# Side-chain substitutions in a minibinder directed at a Strongyloidea galectin

The target was a galectin from Strongyloidea, or possibly one domain of it.

Target sequence: MIGMGAGVGPSPVIYNSATPAELHIPSFGNGKRVQLVLIPLPGASRFHVNLRTGSDIALHFNPRFDENAVVCNSTSNGGWLNEERAEMPFRTERVYTLEFVANYGQIQVLLNGAPLTSFSERLPSSEIHSVEIGGDVHVHSAHIH

Starting minibinder sequence: QLKEIKRIIRELLLAMTIIRMFYREKANKGNLTEEDKEIYEIARETFHILELLQDIIEELEKQ

The two are predicted to dock like this:
Amino acid sequence: MIGMGAGVGPSPVIYNSATPAELHIPSFGNGKRVQLVLIPLPGASRFHVNLRTGSDIALHFNPRFDENAVVCNSTSNGGWLNEERAEMPFRTERVYTLEFVANYGQIQVLLNGAPLTSFSERLPSSEIHSVEIGGDVHVHSAHIH
Amino acid sequence: QLKEIKRIIRELLLAMTIIRMFYREKANKGNLTEEDKEIYEIARETFHILELLQDIIEELEKQ
């Protein structure tokens, strides 16, 4: 391990974590990806991934087994905005690679390398500085690329 | 015994996931060789086979 100055070396990572889990994002957008390997727990009700800009959530990505839907939303001044819903692709106890990429005013969501859904930016994605994972899911790994 | 098999399959799925992520990053940088493409496809196919095994085990557990 070489003690280099700030901004040199590998990106921060998480391995084998229960929730809640959080990883700082030095910058988001311009080809950066939040890449998660997740395993929904047996009997899972819901889990979520929050891309945060501080006190607000730019994207709340919320697969709900109990509603059979993926629910996406954001906050502004601490208040939830309008929900957007997509089809539920997740099964419990299965391995998923989930990725978030800012692209042309949208946050693209990829599942196992394929497009799943997109979310029109309501807050500047460049202001996203952390990812939080919560709920009924095992975090095998979290990387920023 | 099925519990142990399920654990092994999960470990293999995670290993294939790591391989797939590595080669996807290499592709994103424009550095993917033809040999790399072959390795990536094997990992994708193996992942799929392992998911089919998960389906079989789930069916066996119902019996």

All structures and binding outcomes described here were computational predictions, and none was measured experimentally.

## 1. Mutant T17A

The substitution T17A, in the binder's first helix, was predicted to be beneficial. Thr17 had packed against Val37 on a target strand, whereas Ala17 only grazed the target's Val95 and Thr97. Elsewhere, the binder's Arg20 gained packing and a hydrogen bond with target Asn112, and its Arg24 formed a hydrogen bond to the backbone of target Gly113. The smaller side chain may have let the helix settle closer to these loop residues. This mutant became the incumbent, the best design so far and the basis for further substitutions.

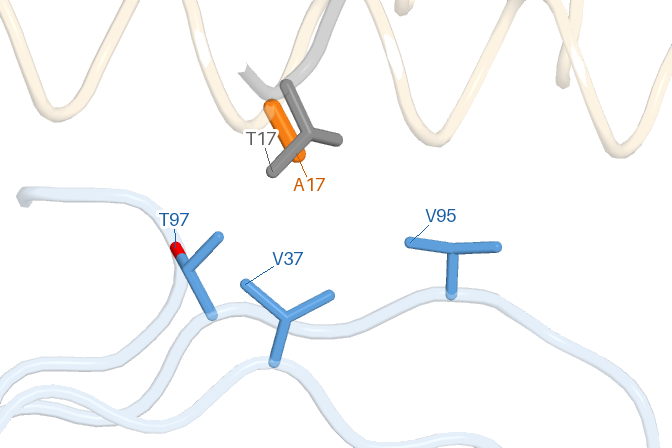
T17A near Val37, Val95 and Thr97, with the old side chain in gray, the new one in orange and target residues in blue. Dashes in these pictures mark polar contacts in a single prediction; the discussion ignores those that don't recur across predictions.

## 2. Mutant R24H

Introducing R24H into the first helix gave a predicted loss. Although it lay near the target's similarly charged Arg33, Arg24 had formed a salt bridge with target Glu99, hydrogen-bonded to the Gly113 backbone and packed against both partners. Histidine offered only a hydrogen bond to Glu99. Shorter and mostly uncharged, it probably could not link the strand and the loop as arginine had. The incumbent was retained.

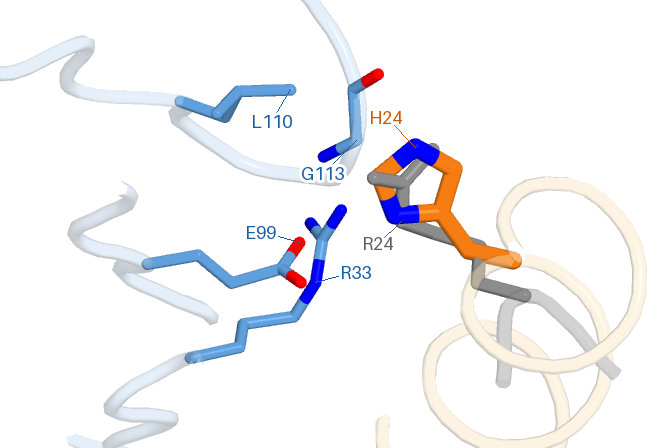
R24H with target residues Arg33, Glu99, Leu110 and Gly113.

## 3. Mutant R24N

R24N was predicted to be deleterious. Asn24 scarcely reached the target's Glu99, and both the salt bridge and the hydrogen bond to Gly113 disappeared. Together with the histidine result, this suggested that arginine's length and positive charge outweighed any repulsion from target Arg33. Arg24 was kept.

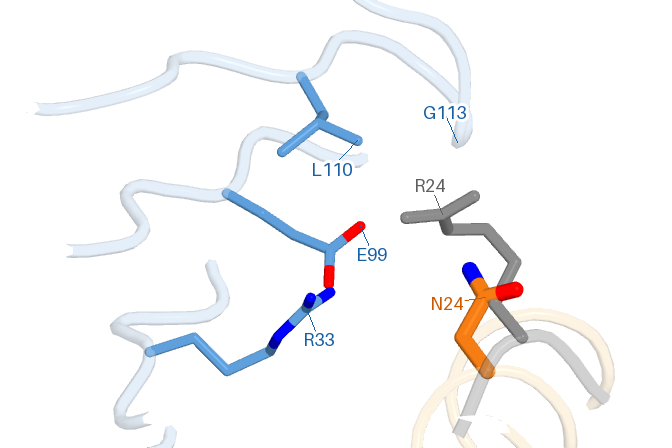
R24N with target residues Arg33, Glu99, Leu110 and Gly113.

## 4. Mutant L14A

A predicted loss followed from L14A in the first helix. Leu14 had rested against the target's Ile39, Val95 and His140, of which alanine retained only His140. The binder's Arg10 gained packing on Val95, but Met21 lost its contact with target Val37 and Arg24 its hydrogen bond to Gly113. Truncation probably left a largely hydrophobic patch underfilled and disturbed contacts farther along the helix. The substitution was discarded.

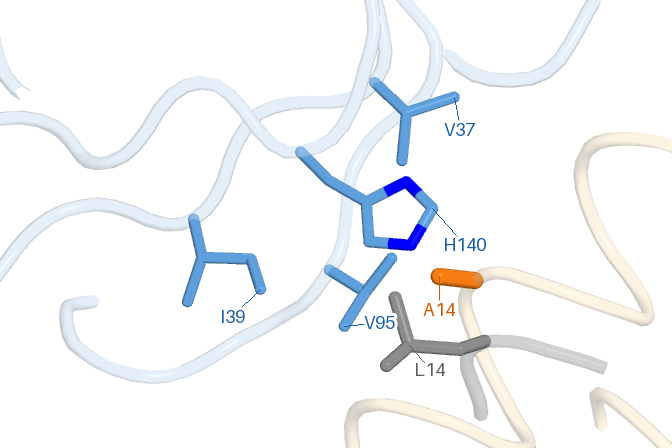
L14A among target residues Val37, Ile39, Val95 and His140.

## 5. Mutant L14M

L14M was predicted to be severely damaging. Methionine packed against the same target residues as leucine, namely Ile39, Val95 and His140, so the contacts did not explain the result. Possibly the branched leucine fitted this patch better than a longer, more flexible chain. The incumbent remained in place.

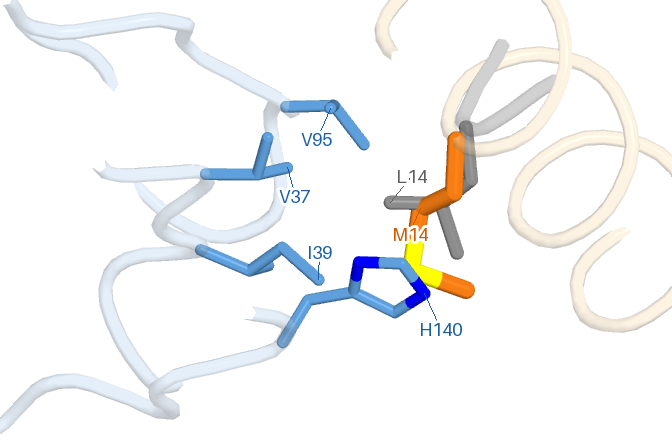
L14M among target residues Val37, Ile39, Val95 and His140.

## 6. Mutant M21N

With M21N, in the first helix, the prediction was a gain. Met21 had packed against Gln35, Val37 and Thr97 on the target's strands. Asn21 gave up Val37 but kept the other contacts and added a hydrogen bond to Thr97. Because glutamine and threonine are polar, a compact amide plausibly suited this surface better than a long nonpolar side chain. The mutant, carrying T17A and M21N, became the new incumbent.

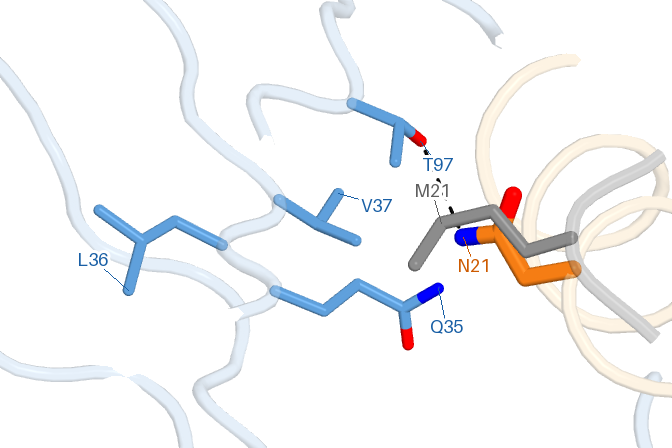
M21N with target residues Gln35, Leu36, Val37 and Thr97.

## 7. Mutant F47H

In the second helix, F47H was predicted to be deleterious. Phe47 had packed on Val95 in a target loop, which the smaller, more polar histidine only brushed. The binder's Arg20 also lost its hydrogen bond to target Thr97 and its original packing and hydrogen bond with Asn112, bonding instead to the Asn112 backbone. The phenyl ring may therefore have both covered Val95 and helped to position Arg20. It was retained.

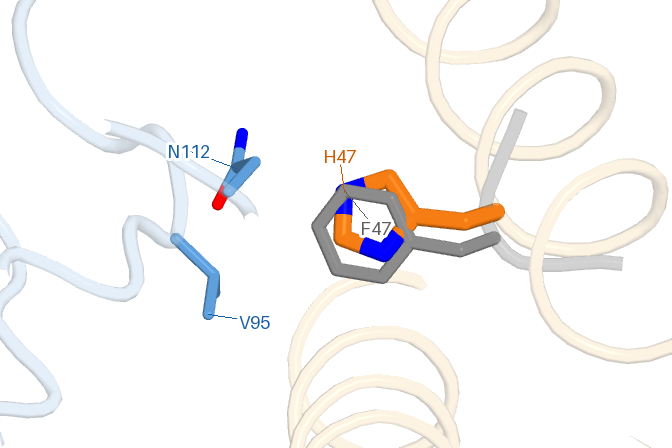
F47H beside target residues Val95 and Asn112.

## 8. Mutant N28R

The first-helix substitution N28R was predicted to be neutral. Asn28 had made only glancing contact with the target's Arg33. Arg28 packed against that residue and formed a salt bridge with target Glu99, while the binder's Arg24 no longer lay close to Arg33. The new salt bridge may have been offset by repulsion between Arg28 and Arg33, or may have added little because Arg24 already engaged Glu99. The incumbent was unchanged.

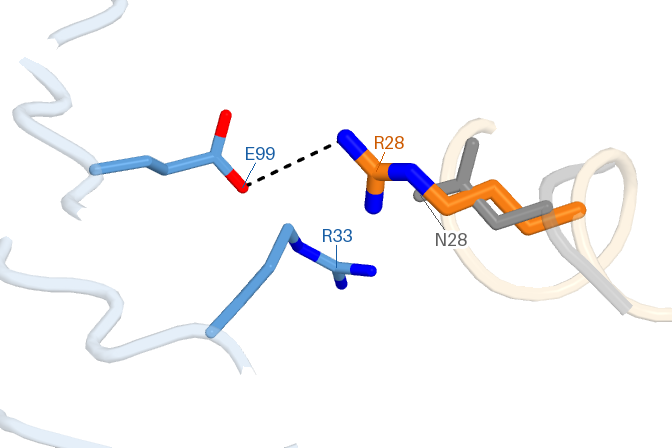
N28R beside target residues Arg33 and Glu99.

## 9. Mutant L13A

L13A, in the first helix, was predicted to be tolerated. Leucine's packing on target Val95 dwindled to a marginal contact, and the binder's Leu14 lost its packing on Ile39. Meanwhile, Lys6 and Arg10 of the binder formed salt bridges with the target's loop residue Glu93. These may have compensated for the lost packing, or Leu13 may have contributed little in the first place. The substitution was not carried forward.

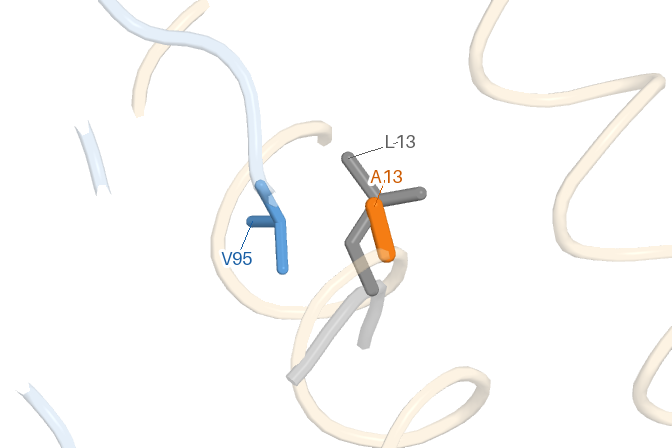
L13A beside target residue Val95.

## 10. Mutant Q54M

Neither gain nor loss was predicted for Q54M in the second helix. Methionine packed against the target's loop residue Arg94 as glutamine had, suggesting that this contact did not depend on the amide. A salt bridge between the binder's Arg10 and target Glu93 appeared without evident benefit. The incumbent kept Gln54.

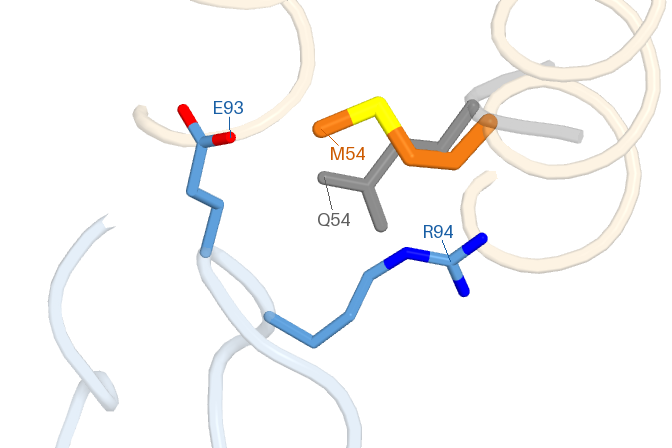
Q54M beside target residues Glu93 and Arg94.

## 11. Mutant K29Q

K29Q was predicted to be neutral. Neither lysine nor glutamine at this first-helix position made persistent contact with the target, which probably explained why removing the positive charge mattered so little. The mutant was not adopted.

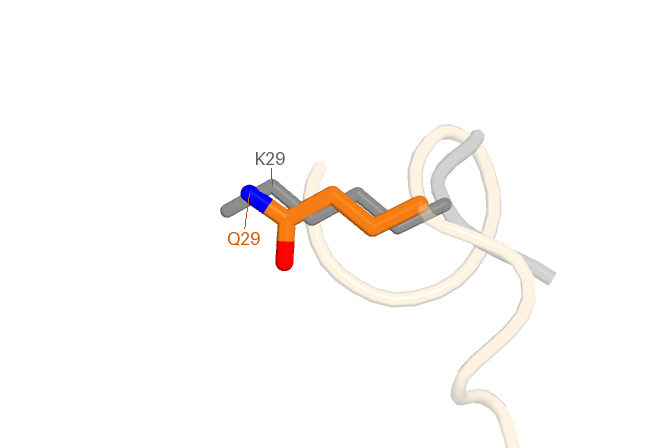
K29Q, with no target residue near enough to be drawn.

## 12. Mutant L12S

The predicted effect of L12S was negligible. Position 12 lay in the first helix, but neither leucine nor serine engaged the target consistently. Even a marked change in size and polarity thus appeared to leave the interface undisturbed. The incumbent stood.

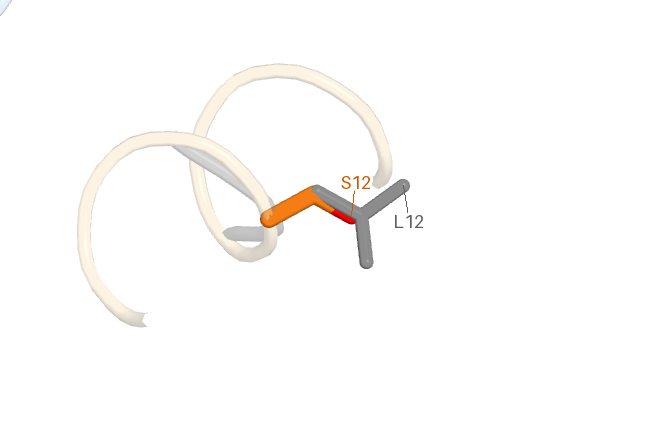
L12S, with no target residue within drawing distance.

## 13. Mutant L14M with Asn21 present

Made on the incumbent that now contained Asn21, L14M gave a predicted loss. Met14 preserved leucine's contacts with the target's Ile39, Val95 and His140 and also reached Val37, so lost packing could not account for the outcome. Methionine had now fared worse in both backgrounds, though less severely here, supporting the inference that shape mattered more than reach at this position. Leu14 was kept.

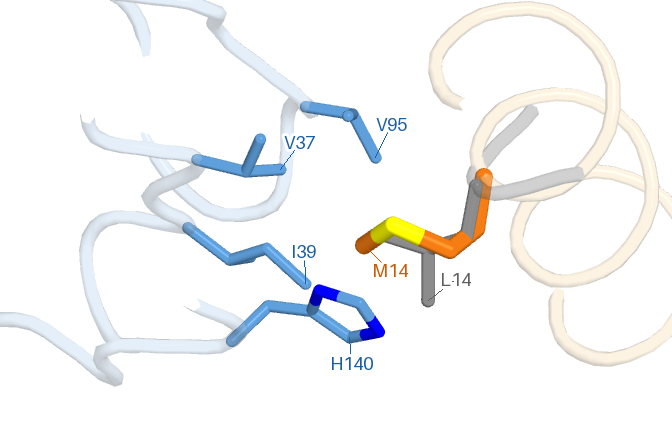
L14M in the Asn21 background, with target residues Val37, Ile39, Val95 and His140.

## 14. Mutant L13F

A large loss was predicted for L13F. Phe13 packed on target Val95 as leucine had, but the binder's Phe47 lost its own contact with that residue. A new salt bridge between binder Lys6 and target Glu93 did not make up the difference. Since alanine had been tolerated here, the likely problem was excess bulk, with the new ring crowding Phe47 away from Val95. The mutant was set aside.

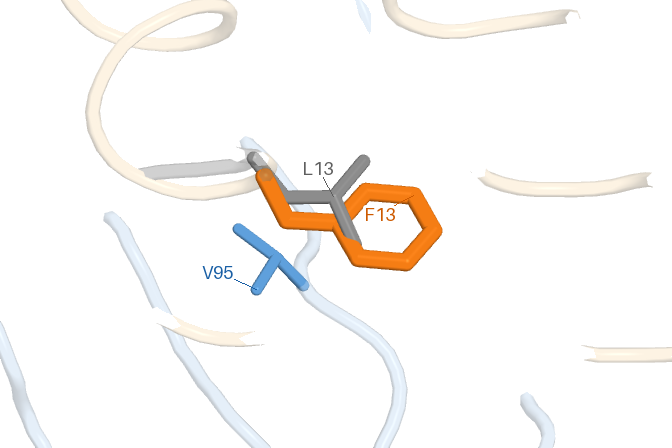
L13F beside target residue Val95.

## 15. Mutant F47L

F47L was predicted to be damaging. Although hydrophobic, leucine made no lasting contact with the target, so the second helix lost this packing on Val95. The binder's Arg20 also lost its packing and hydrogen bond with target Asn112. Histidine had disturbed the same contacts, suggesting that the position needed phenylalanine's combination of size and nonpolar surface. The incumbent was retained.

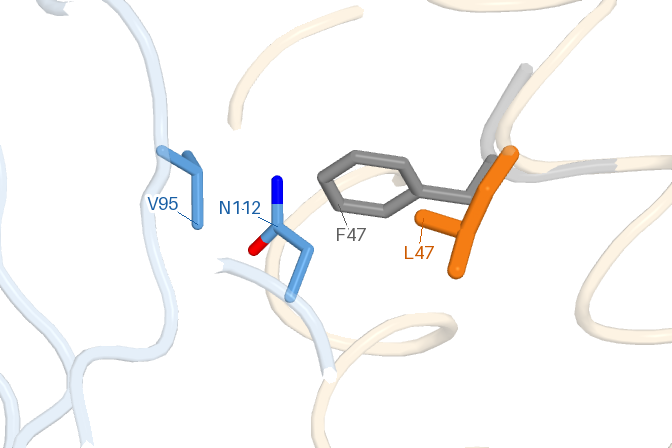
F47L beside target residues Val95 and Asn112.

## 16. Mutant I18Q

I18Q, in the first helix, was predicted to be tolerated. Ile18 had packed against the target's His140, whereas glutamine formed no stable contact. That packing therefore seemed dispensable, perhaps because Leu14 also contacted His140. The substitution was not adopted.

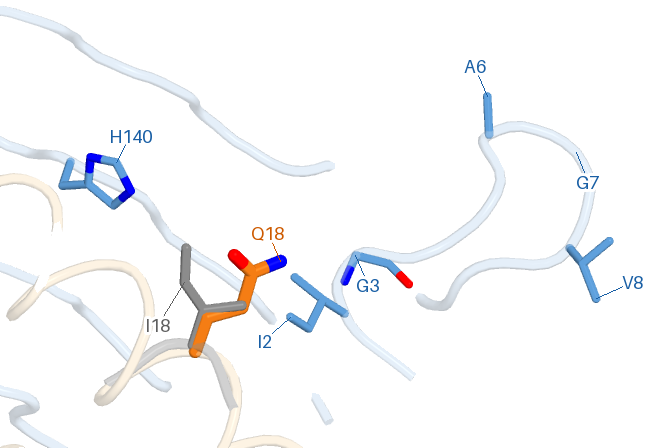
I18Q with target residues Ile2, Gly3, Ala6, Gly7, Val8 and His140.

## The best design and the preferences of the target

The best design combined T17A and M21N. It showed a large predicted gain over the starting minibinder, and its interface was modelled with confidence.

Final minibinder sequence: QLKEIKRIIRELLLAMAIIRNFYREKANKGNLTEEDKEIYEIARETFHILELLQDIIEELEKQ

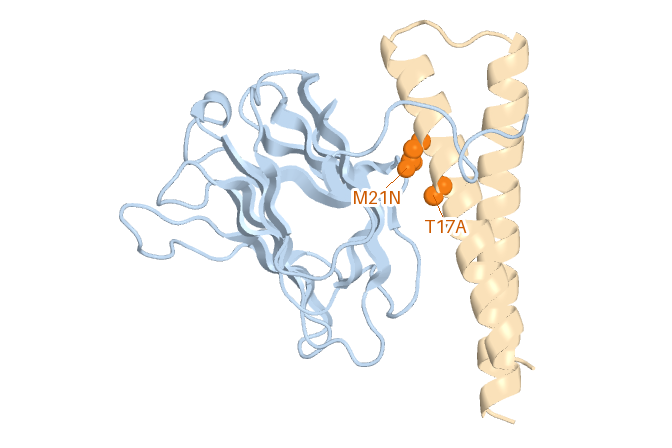
The final complex, with the target in pale blue, the binder in pale orange and side chains that differ from the start as orange spheres.

The predictions favored closely fitted hydrophobic packing around the target's Ile39, Val95 and His140. Binder position 14 did best with leucine, and position 47 with phenylalanine against Val95. Position 13 accepted leucine or alanine, but not the bulk of phenylalanine. Facing the target's strands, alanine was preferred to threonine at position 17, and a compact hydrogen-bonding asparagine to methionine at position 21. Position 24 favored a long, positively charged arginine that reached both Glu99 and the Gly113 backbone.

Other modelled contacts were never tested by direct substitution. The binder's Arg20 hydrogen-bonded to target Thr97 and Asn112, Arg10 packed on Ile39, and Phe22 lay against Val8 and Gly9. Acidic binder residues complemented the target's arginines, with Glu25 pairing with Arg33, and Asp55 and Glu58 with Arg91 and Arg94. Binder positions 12, 18, 28, 29 and 54 each tolerated the one alternative tried, without predicted benefit.

The predictions argued against alanine or methionine at position 14, histidine or leucine at 47, a large aromatic ring at 13 and shorter, uncharged residues at 24. Extra contacts were no guarantee of improvement, and both predicted gains came from smaller side chains that apparently suited the target surface better.